# A minibinder against a Microbacterium SRPBCC domain protein

The starting design is a 63-residue minibinder whose first helix lies against the target, an SRPBCC domain-containing protein from an unclassified Microbacterium. All structures and binding effects here come from computation, not experiment.

Target: MADNVARADIDVEASPEKVWDIITTHASDVNFGAAVESDWTPGSPIVWRGEWNGKSFEDRGEIIEVERPRRLVLTHYSPMSGAEDTPENRHRLTYELSERDSGTHIEFTQDGNASESARAESEKNWRQHLAAVKEQAES

Starting binder: GNKYYLSSLSILALIKKLRKHAKENGEDIEEVEEAIEALADADPEERQKLFEYFVEYLDEKEQ

Folding the sequences together gives this model.
Amino acid sequence: MADNVARADIDVEASPEKVWDIITTHASDVNFGAAVESDWTPGSPIVWRGEWNGKSFEDRGEIIEVERPRRLVLTHYSPMSGAEDTPENRHRLTYELSERDSGTHIEFTQDGNASESARAESEKNWRQHLAAVKEQAES
Amino acid sequence: GNKYYLSSLSILALIKKLRKHAKENGEDIEEVEEAIEALADADPEERQKLFEYFVEYLDEKEQ
Repeated sequence: MADNVARADIDVEASPEKVWDIITTHASDVNFGAAVESDWTPGSPIVWRGEWNGKSFEDRGEIIEVERPRRLVLTHYSPMSGAEDTPENRHRLTYELSERDSGTHIEFTQDGNASESARAESEKNWRQHLAAVKEQAES
Repeated sequence: GNKYYLSSLSILALIKKLRKHAKENGEDIEEVEEAIEALADADPEERQKLFEYFVEYLDEKEQ
């Protein structure tokens, strides 16, 4: 089976460095209310922590590549999926930032979606994330 | 192989959309909070079905 790749992009009226700092921030508004913990070092962990109805949930991953302000690659896994945490069950997430005349273009991808429905829903969620990054960077 | 991978982030994103929809349309917030509790309490298979149901619900309302 081929992996279904979710893709999202956005144009932001801010420098790549500012956009990068927003993406790597712990601000809840850009991460759906989740706190993010990472030292942003290749090989080190990243944790997303969320809560609803008194229950705490954690997603986790690993930082793979960091080339500030152009490229960030990391992995993502959630116990909510019901899958075991193995390398083949992790999603690979990629941010690519490039300069434009008036700011920054962000391209984002997530692989490892098991179906077209999962891919489409992931794509909607990451567009929402990118919109939050734009809003914060431009404010 | 890989299967559909529901995540805490996708659930949080859905919850945010459900609450926003209810607020903007004057809908009963208690019913939304009950739906969110069901998502939290469901096993993974049931949670995925509920998630997909609410995604379709919101898609219909956005048309």

The binder's Leu9, Ile11, Leu12, Ala13 and Ile15 cover a hydrophobic patch formed by the target's Phe32, Ala34, Trp48, Trp52 and Met80. Binder Ser8 hydrogen-bonds to target Asp59 and Ser78, and binder Leu6 makes a backbone hydrogen bond with target Ser81. The second helix also touches target Trp52, while the third reaches target Glu121 and Lys124. Each variant is compared with the parent, the best design so far.

## The first helix and its approach

Q: What happens if we change the binder's isoleucine 15 to lysine?

A: The edit is predicted to be tolerated, with binding about unchanged. Isoleucine rests against target Trp52, whereas lysine finds no lasting partner. This contact seems dispensable, perhaps because other binder residues also cover the ring. The parent stays.

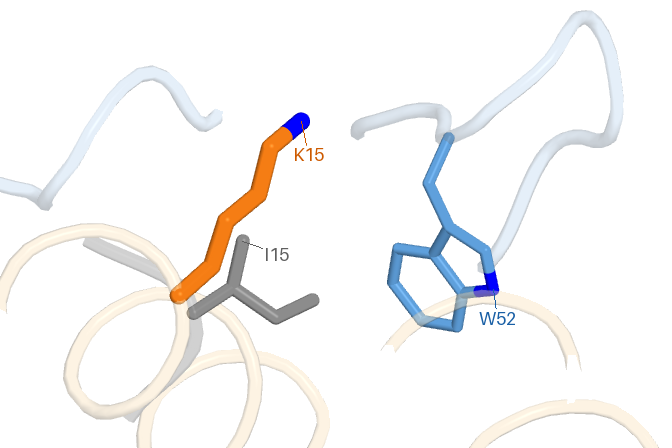
Isoleucine 15 (old side chain, gray) to lysine (new, orange), with target Trp52 (blue). Dashes in these pictures mark polar contacts in a single prediction; the discussion ignores those that don't recur across predictions.

Q: Further along that helix, what about lysine 17 to arginine?

A: Predicted binding hardly moves. Lysine only grazes target Asn125 and Gln128. Arginine keeps the positive charge and settles against Gln128, but that is not enough to replace the parent.

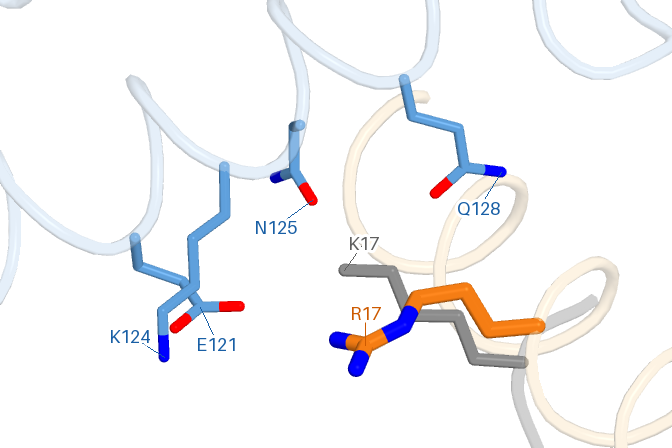
Lysine 17 to arginine, with target Glu121, Lys124, Asn125 and Gln128.

Q: In the loop just before the helix, how does serine 7 to aspartate fare?

A: It is predicted to bind about as well as the parent, which we keep. Serine brushes target Asp59, His76, Ser78 and Met80. Aspartate leans on His76, and binder Ser10 gains a hydrogen bond to target Asn125, but the new negative charge lies near that of target Asp59. These effects may cancel.

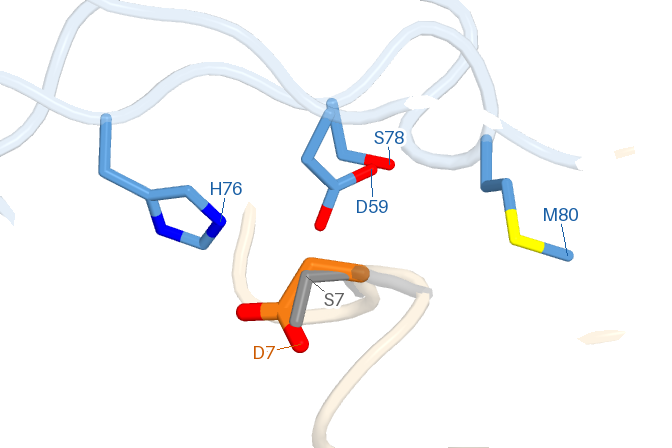
Serine 7 to aspartate, with target Asp59, His76, Ser78 and Met80.

Q: And serine 8 to asparagine, at the start of the helix?

A: This variant is predicted to bind better and becomes the parent. Serine's side chain bonds to target Asp59. Asparagine's longer amide, both donor and acceptor, hydrogen-bonds to target Trp52, Asp59 and Ser78, and the residue also fits against Phe57 and Met80. Binder Leu9, Ile36 and Leu39 gain contacts, although the salt bridge from binder Asp41 to target Lys55 goes. Asparagine probably fills this partly polar, partly aromatic site more completely.

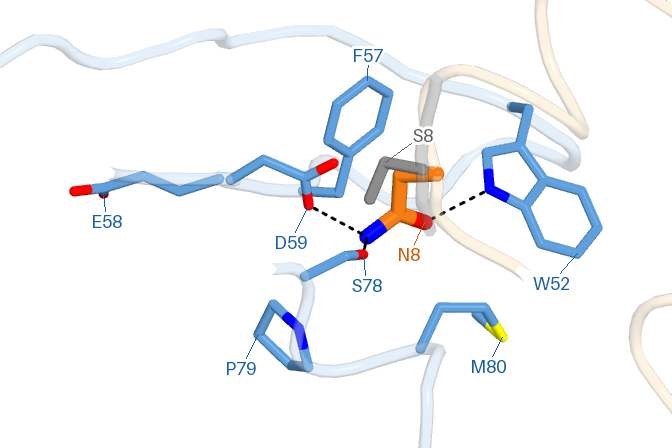
Serine 8 to asparagine, with target Trp52, Phe57, Asp59, Ser78 and Met80 among the residues drawn.

Q: With Asn8 in place, what does serine 7 to glutamate do?

A: Predicted binding is far weaker, so the edit is dropped. Glutamate reaches beyond serine's light contacts to touch target Ser78 and hydrogen-bond to His91. However, the backbone bond between binder Leu6 and target Ser81 disappears. Accommodating a long acid near target Asp59 may displace the loop, costing more than the new bond returns.

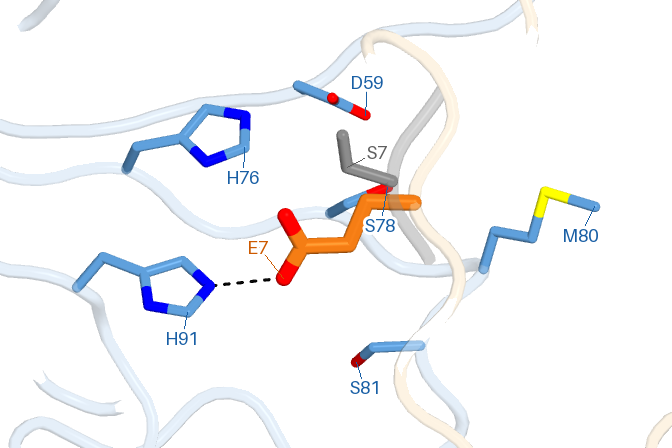
Serine 7 to glutamate, with target Asp59, His76, Ser78, Met80, Ser81 and His91.

Q: Suppose we change isoleucine 15 to tyrosine?

A: The variant is predicted to bind worse and is set aside. Tyrosine contacts target Trp52, as isoleucine does, but the second helix loses the contacts of Leu39 with target Trp52 and Ala40 with target Asn53. Binder Leu9 leaves target His76, while new contacts form elsewhere. A rigid ring may crowd its neighbors in a way that flexible lysine avoids.

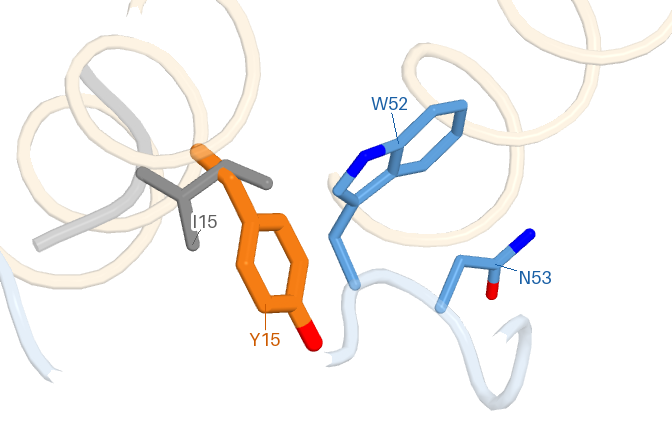
Isoleucine 15 to tyrosine, with target Trp52 and Asn53.

Q: What follows from asparagine 8 to isoleucine?

A: Predicted binding is about the same. The side-chain hydrogen bonds vanish and the binder shifts, laying isoleucine against target Arg49, Gly50, Phe57, Glu58 and Asp59, with a backbone bond to Asp59. Binder Lys3 and Tyr4 gain contacts around target Ser117 as others lapse. Hydrophobic packing in a different pose can apparently substitute for the polar network. Asn8 stays.

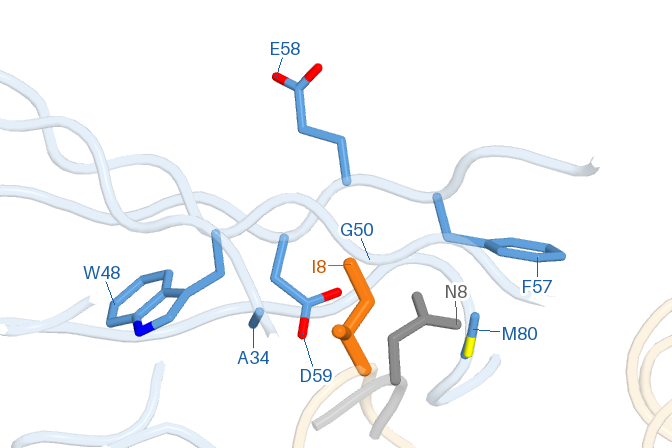
Asparagine 8 to isoleucine, with target Trp48, Gly50, Phe57, Glu58 and Asp59 among the residues drawn.

Q: How about isoleucine 15 to valine?

A: This is predicted to be tolerated, with no clear gain, and Ile15 remains. Valine is one carbon smaller yet still reaches target Trp52, and binder Arg19 gains a hydrogen bond to that residue's backbone. Position 15 appears to accept trimming more readily than an added ring.

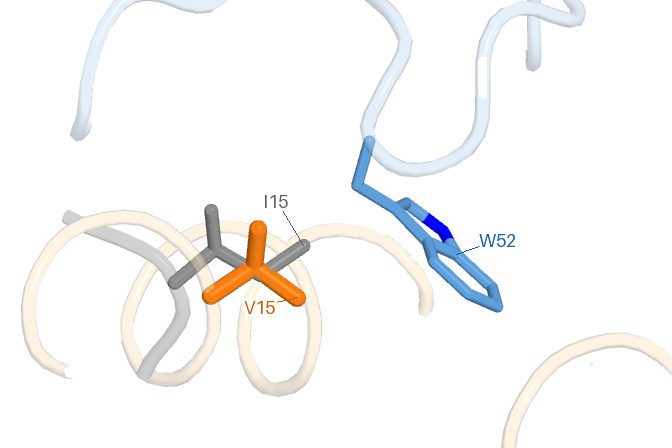
Isoleucine 15 to valine, with target Trp52.

## The N-terminal loop and position 17

Q: What comes of changing the binder's tyrosine 5 to phenylalanine?

A: Predicted binding is essentially unchanged, as is the parent. Tyrosine lies against target Ala118 and Glu121, while phenylalanine keeps only Ala118. The hydroxyl seems to contribute little.

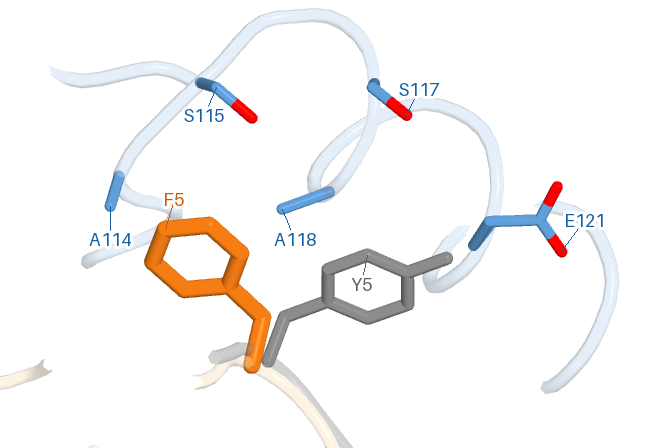
Tyrosine 5 to phenylalanine, with target Ala114, Ser115, Ser117, Ala118 and Glu121.

Q: Does it matter if we reverse a charge, changing lysine 3 to glutamate?

A: The edit is predicted to be neutral and is not kept. Lysine scarcely reaches target Ala114, and glutamate has no consistent contact. In this parent, neither charge has an evident partner.

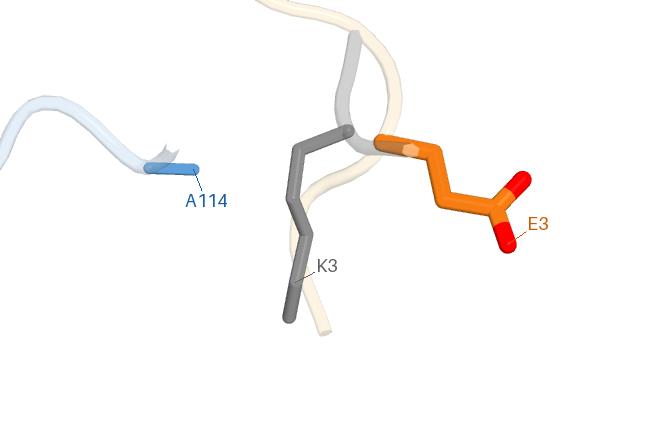
Lysine 3 to glutamate, with target Ala114.

Q: What does lysine 17 to arginine do in the Asn8 parent?

A: Here it is predicted to be advantageous, and Arg17 is carried forward. Both side chains rest against target Gln128. Arginine's broad guanidinium group may suit that amide, but the contacts do not explain the gain. Since the same edit was neutral earlier, its value seems to depend on its surroundings.

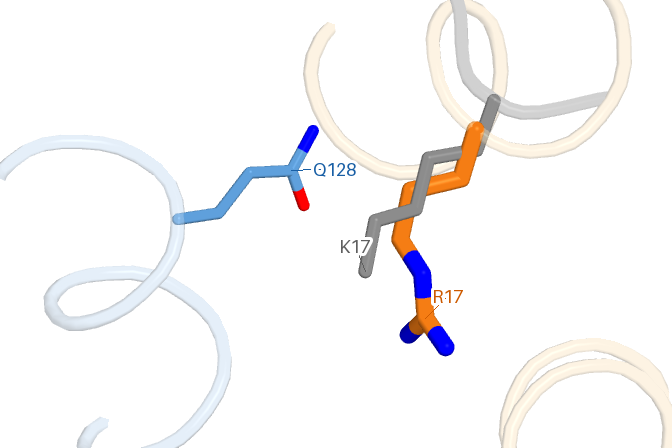
Lysine 17 to arginine, with target Gln128.

Q: And serine 7 to aspartate, now alongside Asn8 and Arg17?

A: Predicted binding is weaker, so Ser7 stays. Aspartate again trades serine's glancing contacts for packing on target His76 and a charge near target Asp59. Binder Ser10 again bonds to target Asn125, but this time binder Ile11 loses target Met80. Repulsion may be harder to absorb with Asn8 engaging the same Asp59.

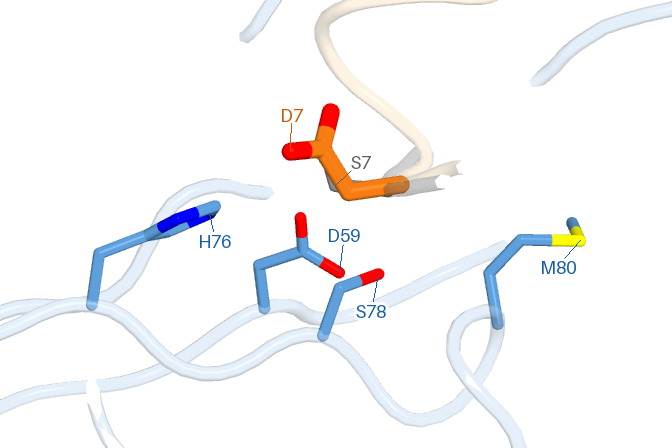
Serine 7 to aspartate, with target Asp59, His76, Ser78 and Met80.

Q: What if we change tyrosine 5 to asparagine?

A: The variant is predicted to bind better, making it the new parent. Where the ring lay against target Ala118 and Glu121, asparagine touches His91 and hydrogen-bonds to Asn113 and Ser122. Binder Lys3 now meets target Ser117 and uses its backbone to bond with Ser115 and Ala118. A compact amide probably reaches polar partners that either aromatic ring misses, letting the loop settle closer.

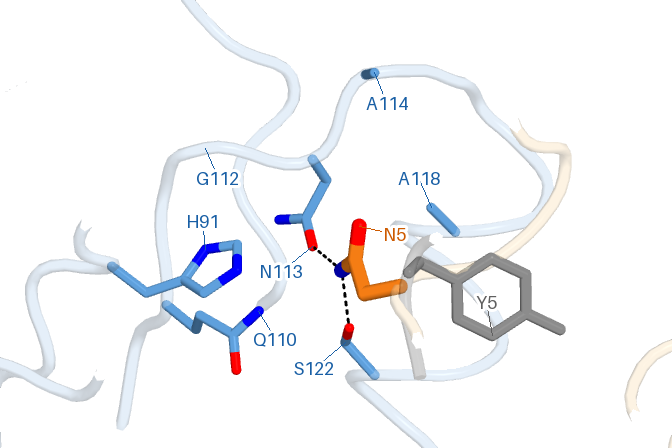
Tyrosine 5 to asparagine, with target His91, Asn113, Ala118 and Ser122 among the residues drawn.

Q: From there, what about asparagine 5 to proline?

A: This is predicted to be severely damaging, and Asn5 is retained. Proline touches only target Ala118, giving up His91 and the bonds to Asn113 and Ser122. Binder Lys3 also loses its hold on target Ser117 and Ala118. Proline cannot donate hydrogen bonds and restricts the backbone, and either could unsettle the loop.

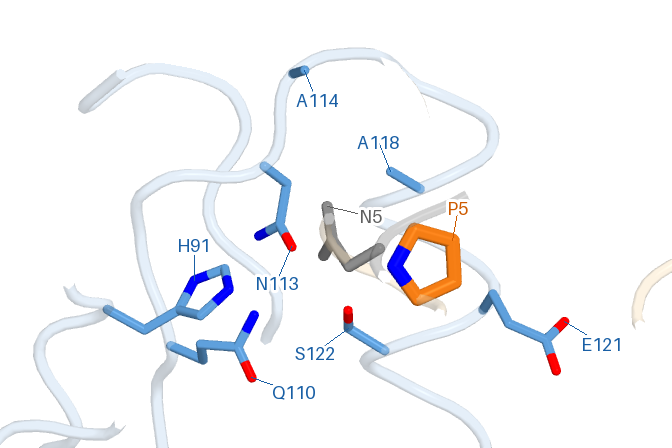
Asparagine 5 to proline, with target His91, Asn113, Ala118 and Ser122 among the residues drawn.

## The third helix and the flanking contacts

Q: In the binder's third helix, what is the effect of valine 55 to lysine?

A: Predicted binding is much weaker, and the edit is discarded. Both residues contact target Glu121, but lysine forms no salt bridge with it, and binder Ala13 loses target Asn125. Valine may support close packing that a long, charged chain disrupts, though the contacts hardly account for so large a drop.

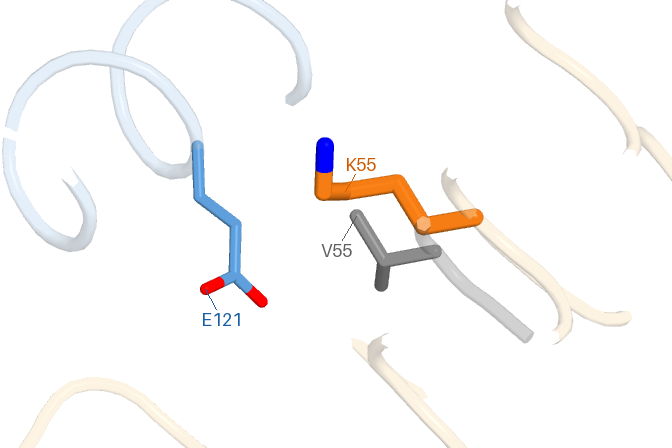
Valine 55 to lysine, with target Glu121.

Q: Back in the first helix, how does arginine 17 to tryptophan turn out?

A: It is predicted to bind worse, so Arg17 stays. In this parent, arginine sits near the like charge of target Lys124. Tryptophan removes that pairing but only skims Gln128. Binder Asn5 gains contact with target Ala118, while binder Lys3 loses its contacts and binder Glu52 approaches target Glu121, another acid. This polar edge may offer little to a large aromatic ring.

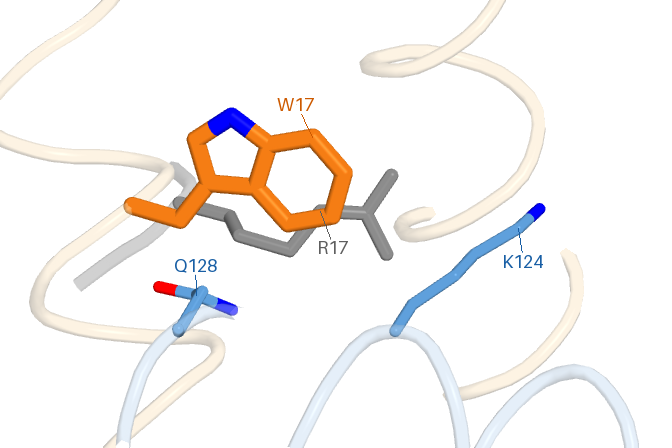
Arginine 17 to tryptophan, with target Lys124 and Gln128.

Q: What happens in the loop on changing leucine 6 to arginine?

A: The variant is predicted to bind far worse and is not kept. Arginine preserves leucine's contact with target Met80 and its backbone bond with Ser81. Yet binder Lys3 lets go of target Ser115, Ser117 and Ala118, while binder Asn5 comes against Ala118. A charged group may suit the hydrophobic methionine poorly and disturb the loop.

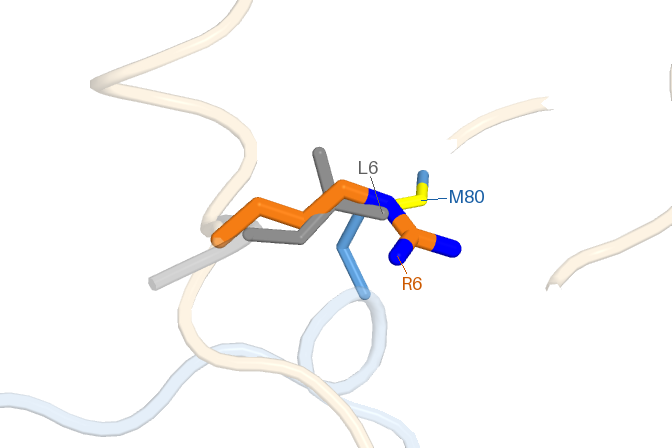
Leucine 6 to arginine, with target Met80.

## What the target wants from a binder

The best design carries serine 8 to asparagine, lysine 17 to arginine and tyrosine 5 to asparagine. It is predicted to bind far better than the starting design, with a confidently modelled interface.

Final binder: GNKYNLSNLSILALIKRLRKHAKENGEDIEEVEEAIEALADADPEERQKLFEYFVEYLDEKEQ

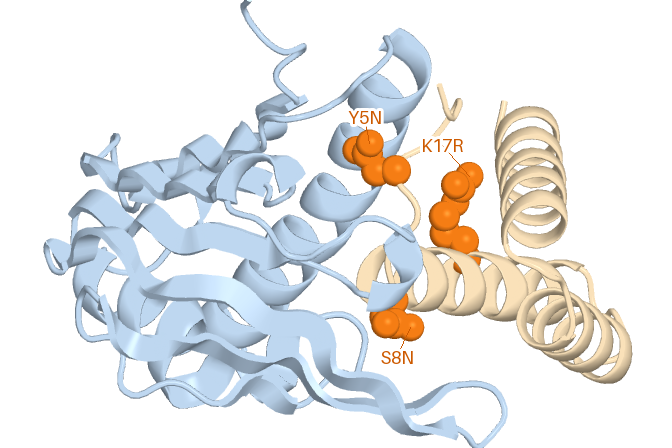
The final complex, with the target pale blue, the binder pale orange and side chains that differ from the start as orange spheres.

The predictions favor a hydrophobic helix face with polar anchors beside it. Binder Leu9, Ile11 and Leu12, not varied here, cover the patch around target Phe32, Trp52 and Met80. Asparagine at binder position 8 bonds to target Trp52, Asp59 and Ser78, although isoleucine does comparably in a shifted pose. Asparagine at position 5 bonds to target Asn113 and Ser122, with the backbones of binder Lys3 and Leu6 securing the loop on either side.

They also favor keeping leucine at binder position 6, serine at 7, isoleucine or valine at 15, arginine at 17 and valine at 55. They argue against acids at 7, near target Asp59, proline at 5, bulky rings at 15 and 17, and long positive side chains at 6 and 55.